The target, an HTH luxR-type domain-containing protein from Bacteroidota (possibly one domain of it): MKKDTKWENITERELEVLDLLSRGYNSKAIAEQLFISPNTVEFHRRQLLKKTESRNIAELIGNAYRQGIL

The starting nanobody: QVQLVESGGGLVQAGDSLRLSCAASGRVFHLYSMGWFRQALGKEREFVAVINGNGGETYYTDSVKGRFTISRDNAKNTVYLQMNSLKPEDTAVYYCARMLGFRTDLEDIIKAVQYWGQGTQVTVSS

The predicted pose of the binder on its target:
Amino acid sequence: MKKDTKWENITERELEVLDLLSRGYNSKAIAEQLFISPNTVEFHRRQLLKKTESRNIAELIGNAYRQGIL
Amino acid sequence: QVQLVESGGGLVQAGDSLRLSCAASGRVFHLYSMGWFRQALGKEREFVAVINGNGGETYYTDSVKGRFTISRDNAKNTVYLQMNSLKPEDTAVYYCARMLGFRTDLEDIIKAVQYWGQGTQVTVSS
């Protein structure tokens, strides 16, 4: 993937969600950990996919590793 | 919001050692790469060292290899630069930097910096 500005726009809350996703947490578990609703977690997941141009969570995690984030 | 605070600078003699510290605020510190840059009087800011989030990968500019070591303590949200065998050429203001992602292309490294610290002066007399 070419380096681009899309990863620059990732928020700290979105990084918290990414971190937990990489550890195998589902949306319900993430919601409990962060004290937010599962719907809010799903919103952050969608933003992560959109901002990073990732098709799914597996690709998102792989892209994060290639960027040196994970 | 995010603050990076350097400390540990000072006046030393050639051959001496110093350790710089950078305390970072903010969440998910362990996912950010951290770097050190320096700027000598009248020169452009230049890359010194970078470390990835978990500390497993480091990269250094050639002039400091073997003398400087970057490290981090994620429990304390702190990154360090151990500077050994200091030379007058190392005299500069040293800046802590936070980046998302780990980069080793020098043209890309400085562009990846999200936040800079205030800087700490290191002066090495002969």

The site lay on a largely helical surface of the target, where hydrophobic side chains sat beside acidic ones. Numbering runs sequentially along each chain, without an antibody scheme. All structures and outcomes here are model predictions, not experimental results.

From the binder's CDR1, V28, L31 and Y32 gathered around target L15, while R27 formed a salt bridge with target E16 and H30 hydrogen-bonded to target D19. From CDR3, R98 paired with target E12, L100 rested against target W7, L15 and I69, and F102 made a main-chain hydrogen bond with target Q67. This design served as the running best at the outset, and every substitution below was made in the binder.

H30N/R103D was predicted to destabilize the complex severely. H30 had bonded to target D19, whereas R103 had only grazed target Q67. The mutant could not be placed reliably, so its contacts were unknown. A shorter side chain at 30 might have missed D19, and an added negative charge might have suited this acidic surface poorly.

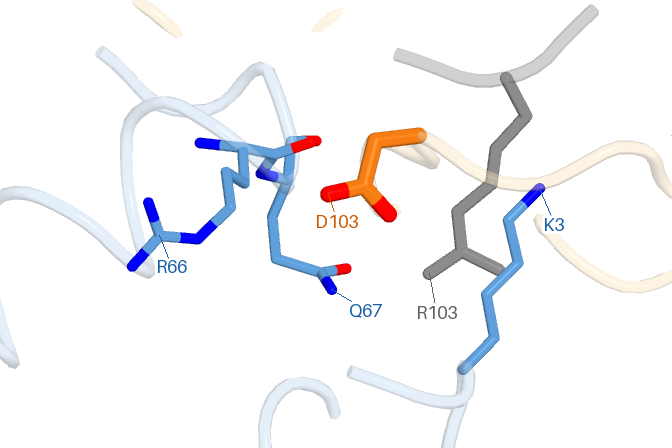
R103D, laid onto the earlier pose near target K3, R66 and Q67, with the old side chain gray, the new one orange and target residues blue. Only one of the repeated predictions is pictured each time, with dashes for its possible hydrogen bonds; the discussion ignores those that don't recur across predictions.

For G26R/G101S, predicted affinity was far lower. Both glycines had been marginal contacts, G26 with target E12 and G101 with target Q67, G68 and I69. No dependable binding pose emerged, and those faint contacts did not explain so large a loss.

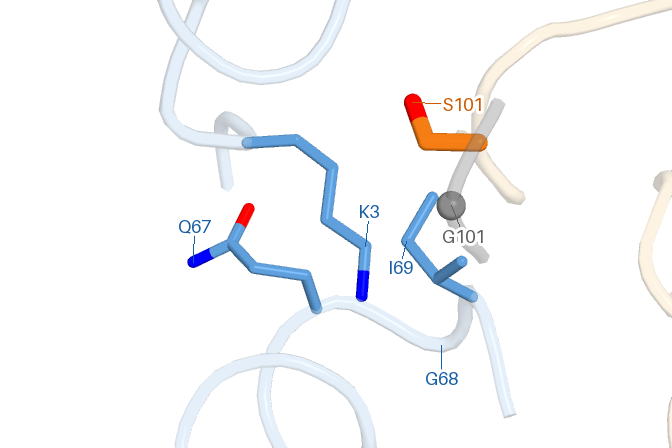
G101S near target K3, Q67, G68 and I69.

G101L/D108E was predicted to stabilize the complex and became the running best. Where glycine had offered no side chain, L101 lay against target E8 and I69, plausibly burying more nonpolar surface. Position 108 had no lasting target contact with either acid. Elsewhere, binder R27 reached target L34 and escaped the like charge of target R13, L31 reached target L70, and R103 formed a salt bridge with target E8. Binder L100 left target W7, and F102 lost its main-chain bond. The leucine looked the likelier contributor, but it was not tested alone.

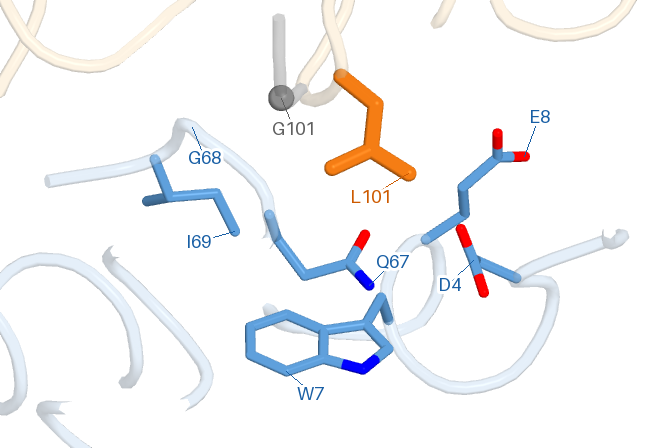
G101L among target D4, W7, E8, Q67 and I69.

R27Y/L31I/L100Y gave a much lower predicted affinity and no trustworthy pose. R27 had lain along target E16 and L34, and both leucines had touched target L15. Branching nearer the backbone at 31, or a bulky ring at 100, could have spoiled that shared packing, though the effects could not be separated.

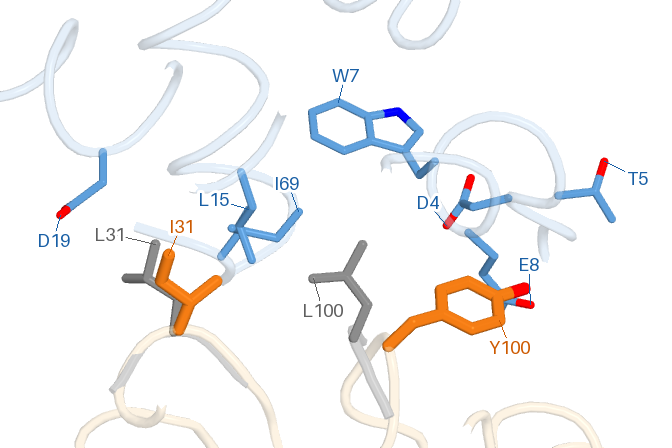
L31I and L100Y, laid onto the earlier pose near target W7, L15, D19 and I69.

R27Y/V28I was predicted to destabilize the complex strongly, leaving its arrangement uncertain. Tyrosine removed a flexible, positive side chain from beside target E16. Isoleucine added a carbon where V28 already touched target E12, L15 and E16, perhaps more than the space allowed.

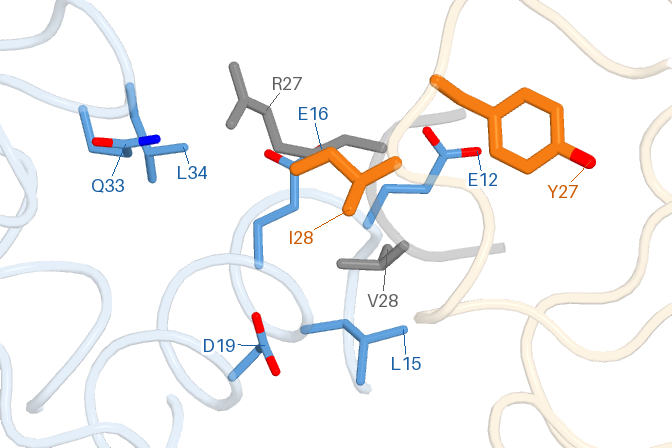
V28I and R27Y near target E12, L15, E16 and L34.

With L101Y/E108M, predicted affinity fell sharply, and the binder found no convincing placement. L101 had packed against target E8 and I69, while E108 had made no persistent contact. This suggested, without proving it, that a rigid aromatic ring fitted the leucine's space badly.

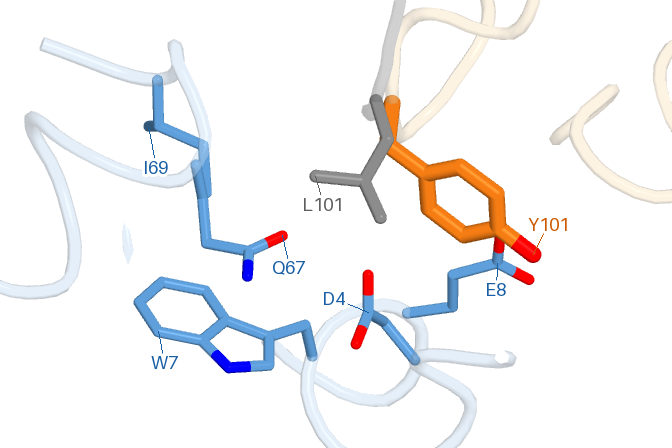
L101Y, laid onto the earlier pose near target W7, E8 and I69.

N52R/L106E had a higher predicted affinity and took over as the running best. In CDR2, N52 had made no stable contact, but the longer arginine hydrogen-bonded to the backbone of target Y65 and L70 and leaned on target G68. Arginine is well suited to such bonds because it carries several donors. Position 106 stayed out of steady contact. Binder F102 and R103 both bonded to target Q67, although L31 left target L70, L101 left target E8, and R27 traded target L34 for the unfavorable proximity of target R13.

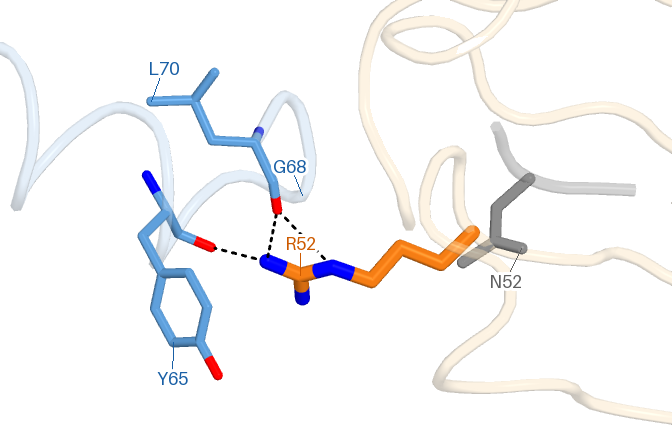
N52R beside target Y65, G68 and L70.

R52N/R103Y/I110L was predicted to stabilize the complex further and was carried forward. Restoring asparagine gave up the CDR2 contacts, so these were evidently dispensable in this combination. At 103, arginine's bond to target Q67 gave way to a tyrosine that packed against target K3 and hydrogen-bonded to target E8. A ring can cover a lysine's aliphatic stem while its hydroxyl serves a carboxylate, which might explain the gain. Neither residue at 110 held a contact.

CDR1 shifted too. R27 returned to target L34 and moved away from target R13, but lost its salt bridge with target E16. V28 reached target D19, and L31 exchanged target I69 for L70.

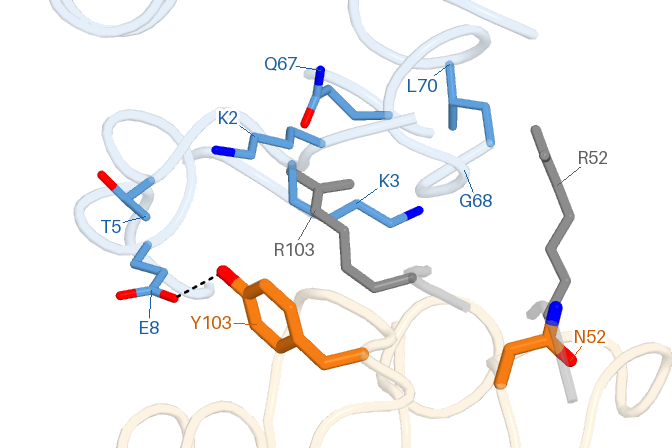
R103Y and R52N, with target K3, E8, Q67, G68 and L70.

V28P/Y32F/F102Y lowered predicted affinity greatly and yielded no reliable pose. V28 had sat against target L15, E16 and D19, Y32 against target E12 and L15, and F102 had merely brushed target K3. Proline restricts the backbone and could have reshaped CDR1, but the removal of a hydroxyl at 32 and the addition of one at 102 were also possible causes.

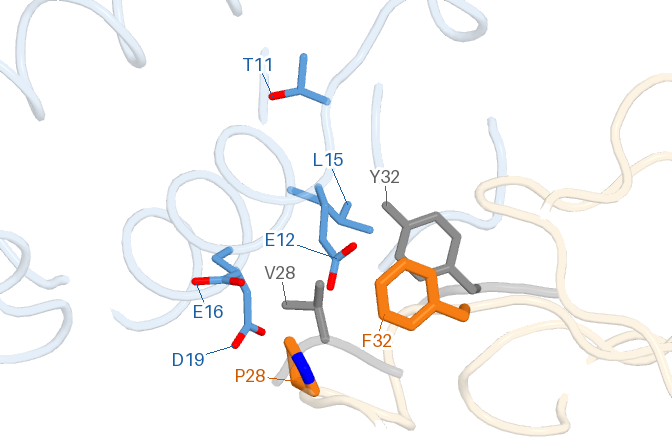
V28P and Y32F near target E12, L15, E16 and D19.

V28K/R98V/A112Y was predicted to be strongly destabilizing, with no credible placement. It put a long, charged residue into valine's packing site, removed the partner of target E12 at 98, and enlarged an alanine that had just reached target E8. Any of these could have been costly.

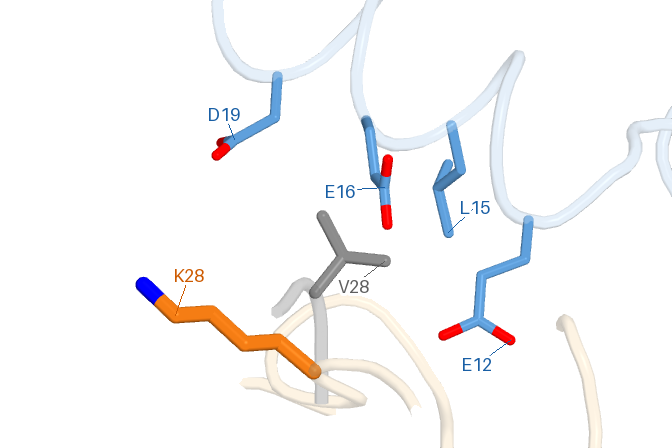
V28K, laid onto the earlier pose among target E12, L15, E16 and D19.

Predicted affinity was far lower for R27Q/Y103E. Q27 still packed against target E16 and added packing and a main-chain hydrogen bond to target E12, but no longer touched target L34. E103 stayed on target K3, yet placed a negative charge beside target E8, where tyrosine had made a hydrogen bond. Binder Y32 also lost target E12, and L101 lost target W7. Repulsion was a reasonable suspect, consistent with the earlier mutant containing R103D, although the loss of the charge at 27 might also have mattered.

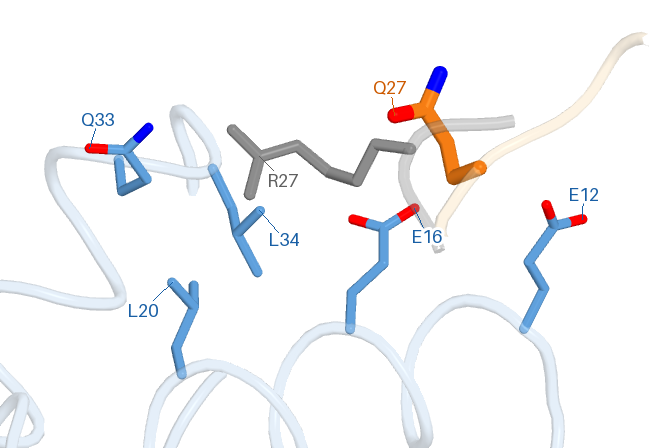
R27Q near target E12, E16, Q33 and L34.

L31I/R98G/L100F was predicted to destabilize the complex markedly, and its pose was unresolved. Glycine could not preserve the salt bridge to target E12, and both leucines flanking target L15 changed shape. Keeping those positions hydrophobic did not rescue this combination.

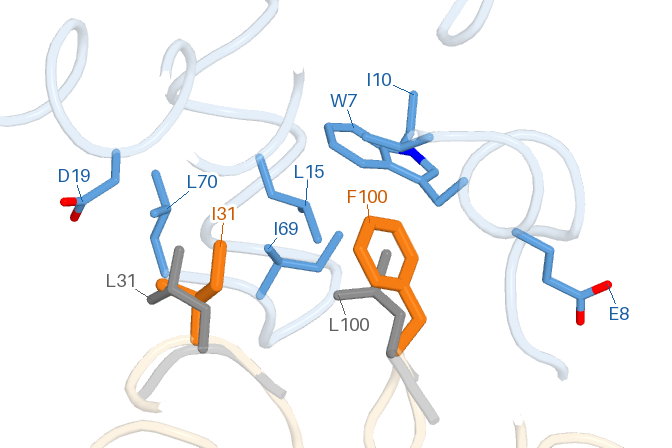
L31I and L100F near target W7, L15, I69 and L70.

L31F/Y32F also had a much lower predicted affinity. F31 kept leucine's contacts with target L15, D19 and L70 and added I69. F32 remained on target E12 and L15, and binder L100 gained target W7. These contacts did not account for the loss, a reminder that touching more of a target need not mean fitting it better.

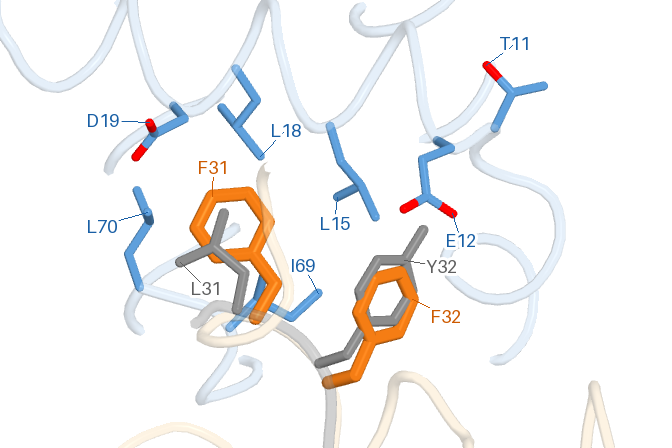
L31F and Y32F near target E12, L15, D19, I69 and L70.

A112V was predicted to destabilize the complex. Valine pressed against target E8, which alanine had only skimmed, and binder L100 gained target W7, but H30 lost its hydrogen bond to target D19. Extra bulk in CDR3 may have nudged the binder enough to cost a distant polar contact.

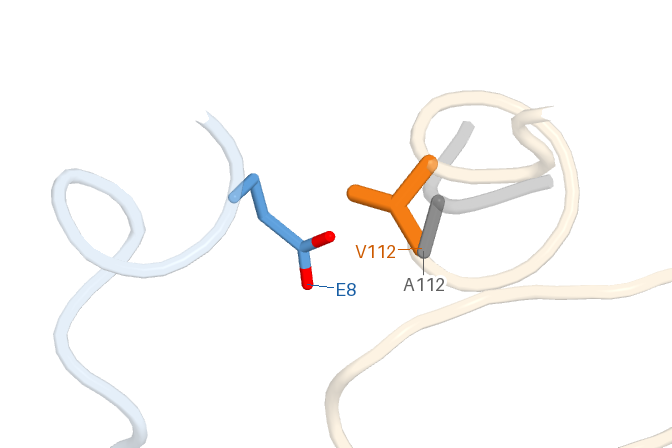
A112V beside target E8.

V28K on its own cut predicted affinity drastically and left no dependable pose. Lysine might have seemed a natural partner for target E16 and D19, but valine had packed against both, as well as target L15. The position apparently needed a compact nonpolar shape more than a complementary charge.

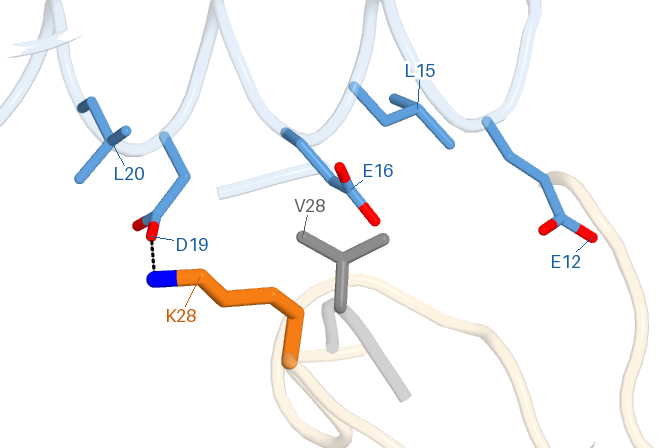
V28K among target E12, L15, E16 and D19.

K111R was predicted to stabilize the complex and became the running best. Lysine had made no sustained contact, whereas arginine formed a salt bridge with target E8, and binder Q114 gained a hydrogen bond to that residue's backbone. Since the charge was unchanged, the benefit probably came from the reach and broader bonding geometry of the guanidinium group.

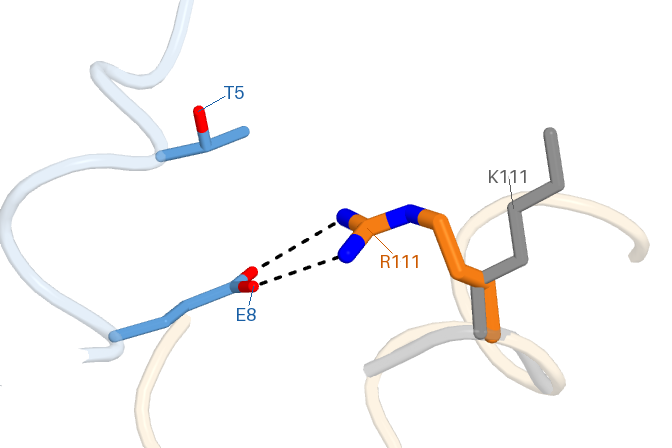
K111R near target T5 and E8.

For V28T, predicted affinity was lower. Threonine stayed against target L15 and E16 and replaced packing on target E12 with a hydrogen bond, but lost target D19. Binder Y32 also bonded to target E12, while Q114 lost its bond to target E8. The two side chains are nearly the same size, so the result suggested that valine's methyl was worth more here than a hydroxyl.

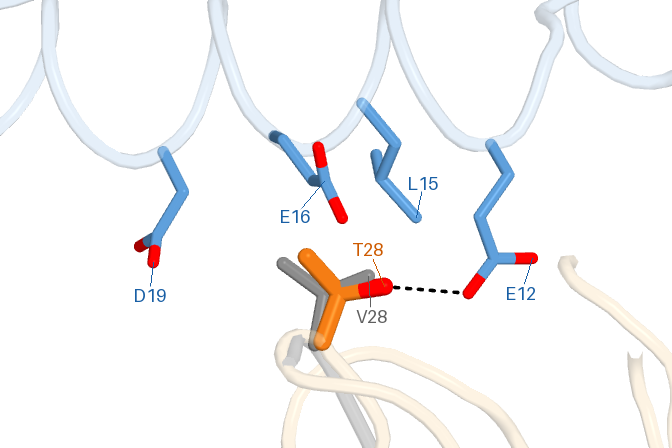
V28T among target E12, L15, E16 and D19.

L31T/F102W was predicted to destabilize the complex heavily, and no clear pose was found. L31 had spanned target L15, D19 and L70, a patch that the shorter, polar threonine would probably cover poorly. F102 had scarcely met target K3, but a penalty from the larger tryptophan could not be excluded.

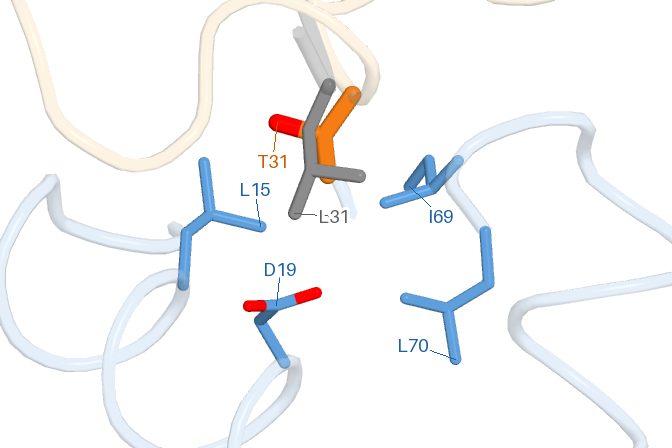
L31T near target L15, D19, I69 and L70.

The best design overall was the one completed by K111R. It differed from the start by G101L/R103Y/L106E/D108E/I110L/K111R, with a far higher predicted affinity and a confidently modelled interface.

Its sequence was: QVQLVESGGGLVQAGDSLRLSCAASGRVFHLYSMGWFRQALGKEREFVAVINGNGGETYYTDSVKGRFTISRDNAKNTVYLQMNSLKPEDTAVYYCARMLLFYTDEEEILRAVQYWGQGTQVTVSS

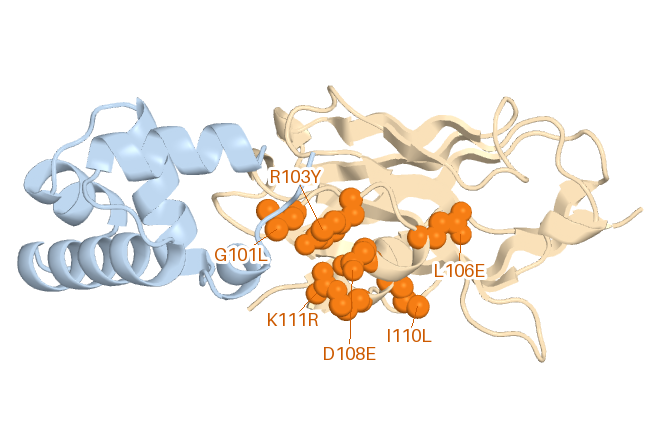
The whole final complex, with the target pale blue, the binder pale orange and the side chains that differ from the start as orange spheres.

Taken together, the predictions favored a closely fitted hydrophobic center with polar partners around it. Binder V28, L31, Y32 and L100 surrounded target L15, and L101 extended the packing across target W7, E8 and I69. The evidence was clearest at 28, where the predictions preferred small, nonpolar valine. Leucines at 31, 100 and 101 were supported only by combined substitutions. Around this center, the favored design kept R27 along target E16 and L34, H30 bonded to target D19, and R98 paired with target E12. It engaged target E8 through tyrosine at 103, arginine at 111 and glutamine at 114. Positions 106, 108 and 110 made no steady contact and showed no separate benefit.

The predictions argued against lysine or threonine at 28 and added bulk at 112. Less directly, they disfavored acids at 103, replacement of the arginines at 27 and 98, and aromatic or β-branched replacements for the interface leucines.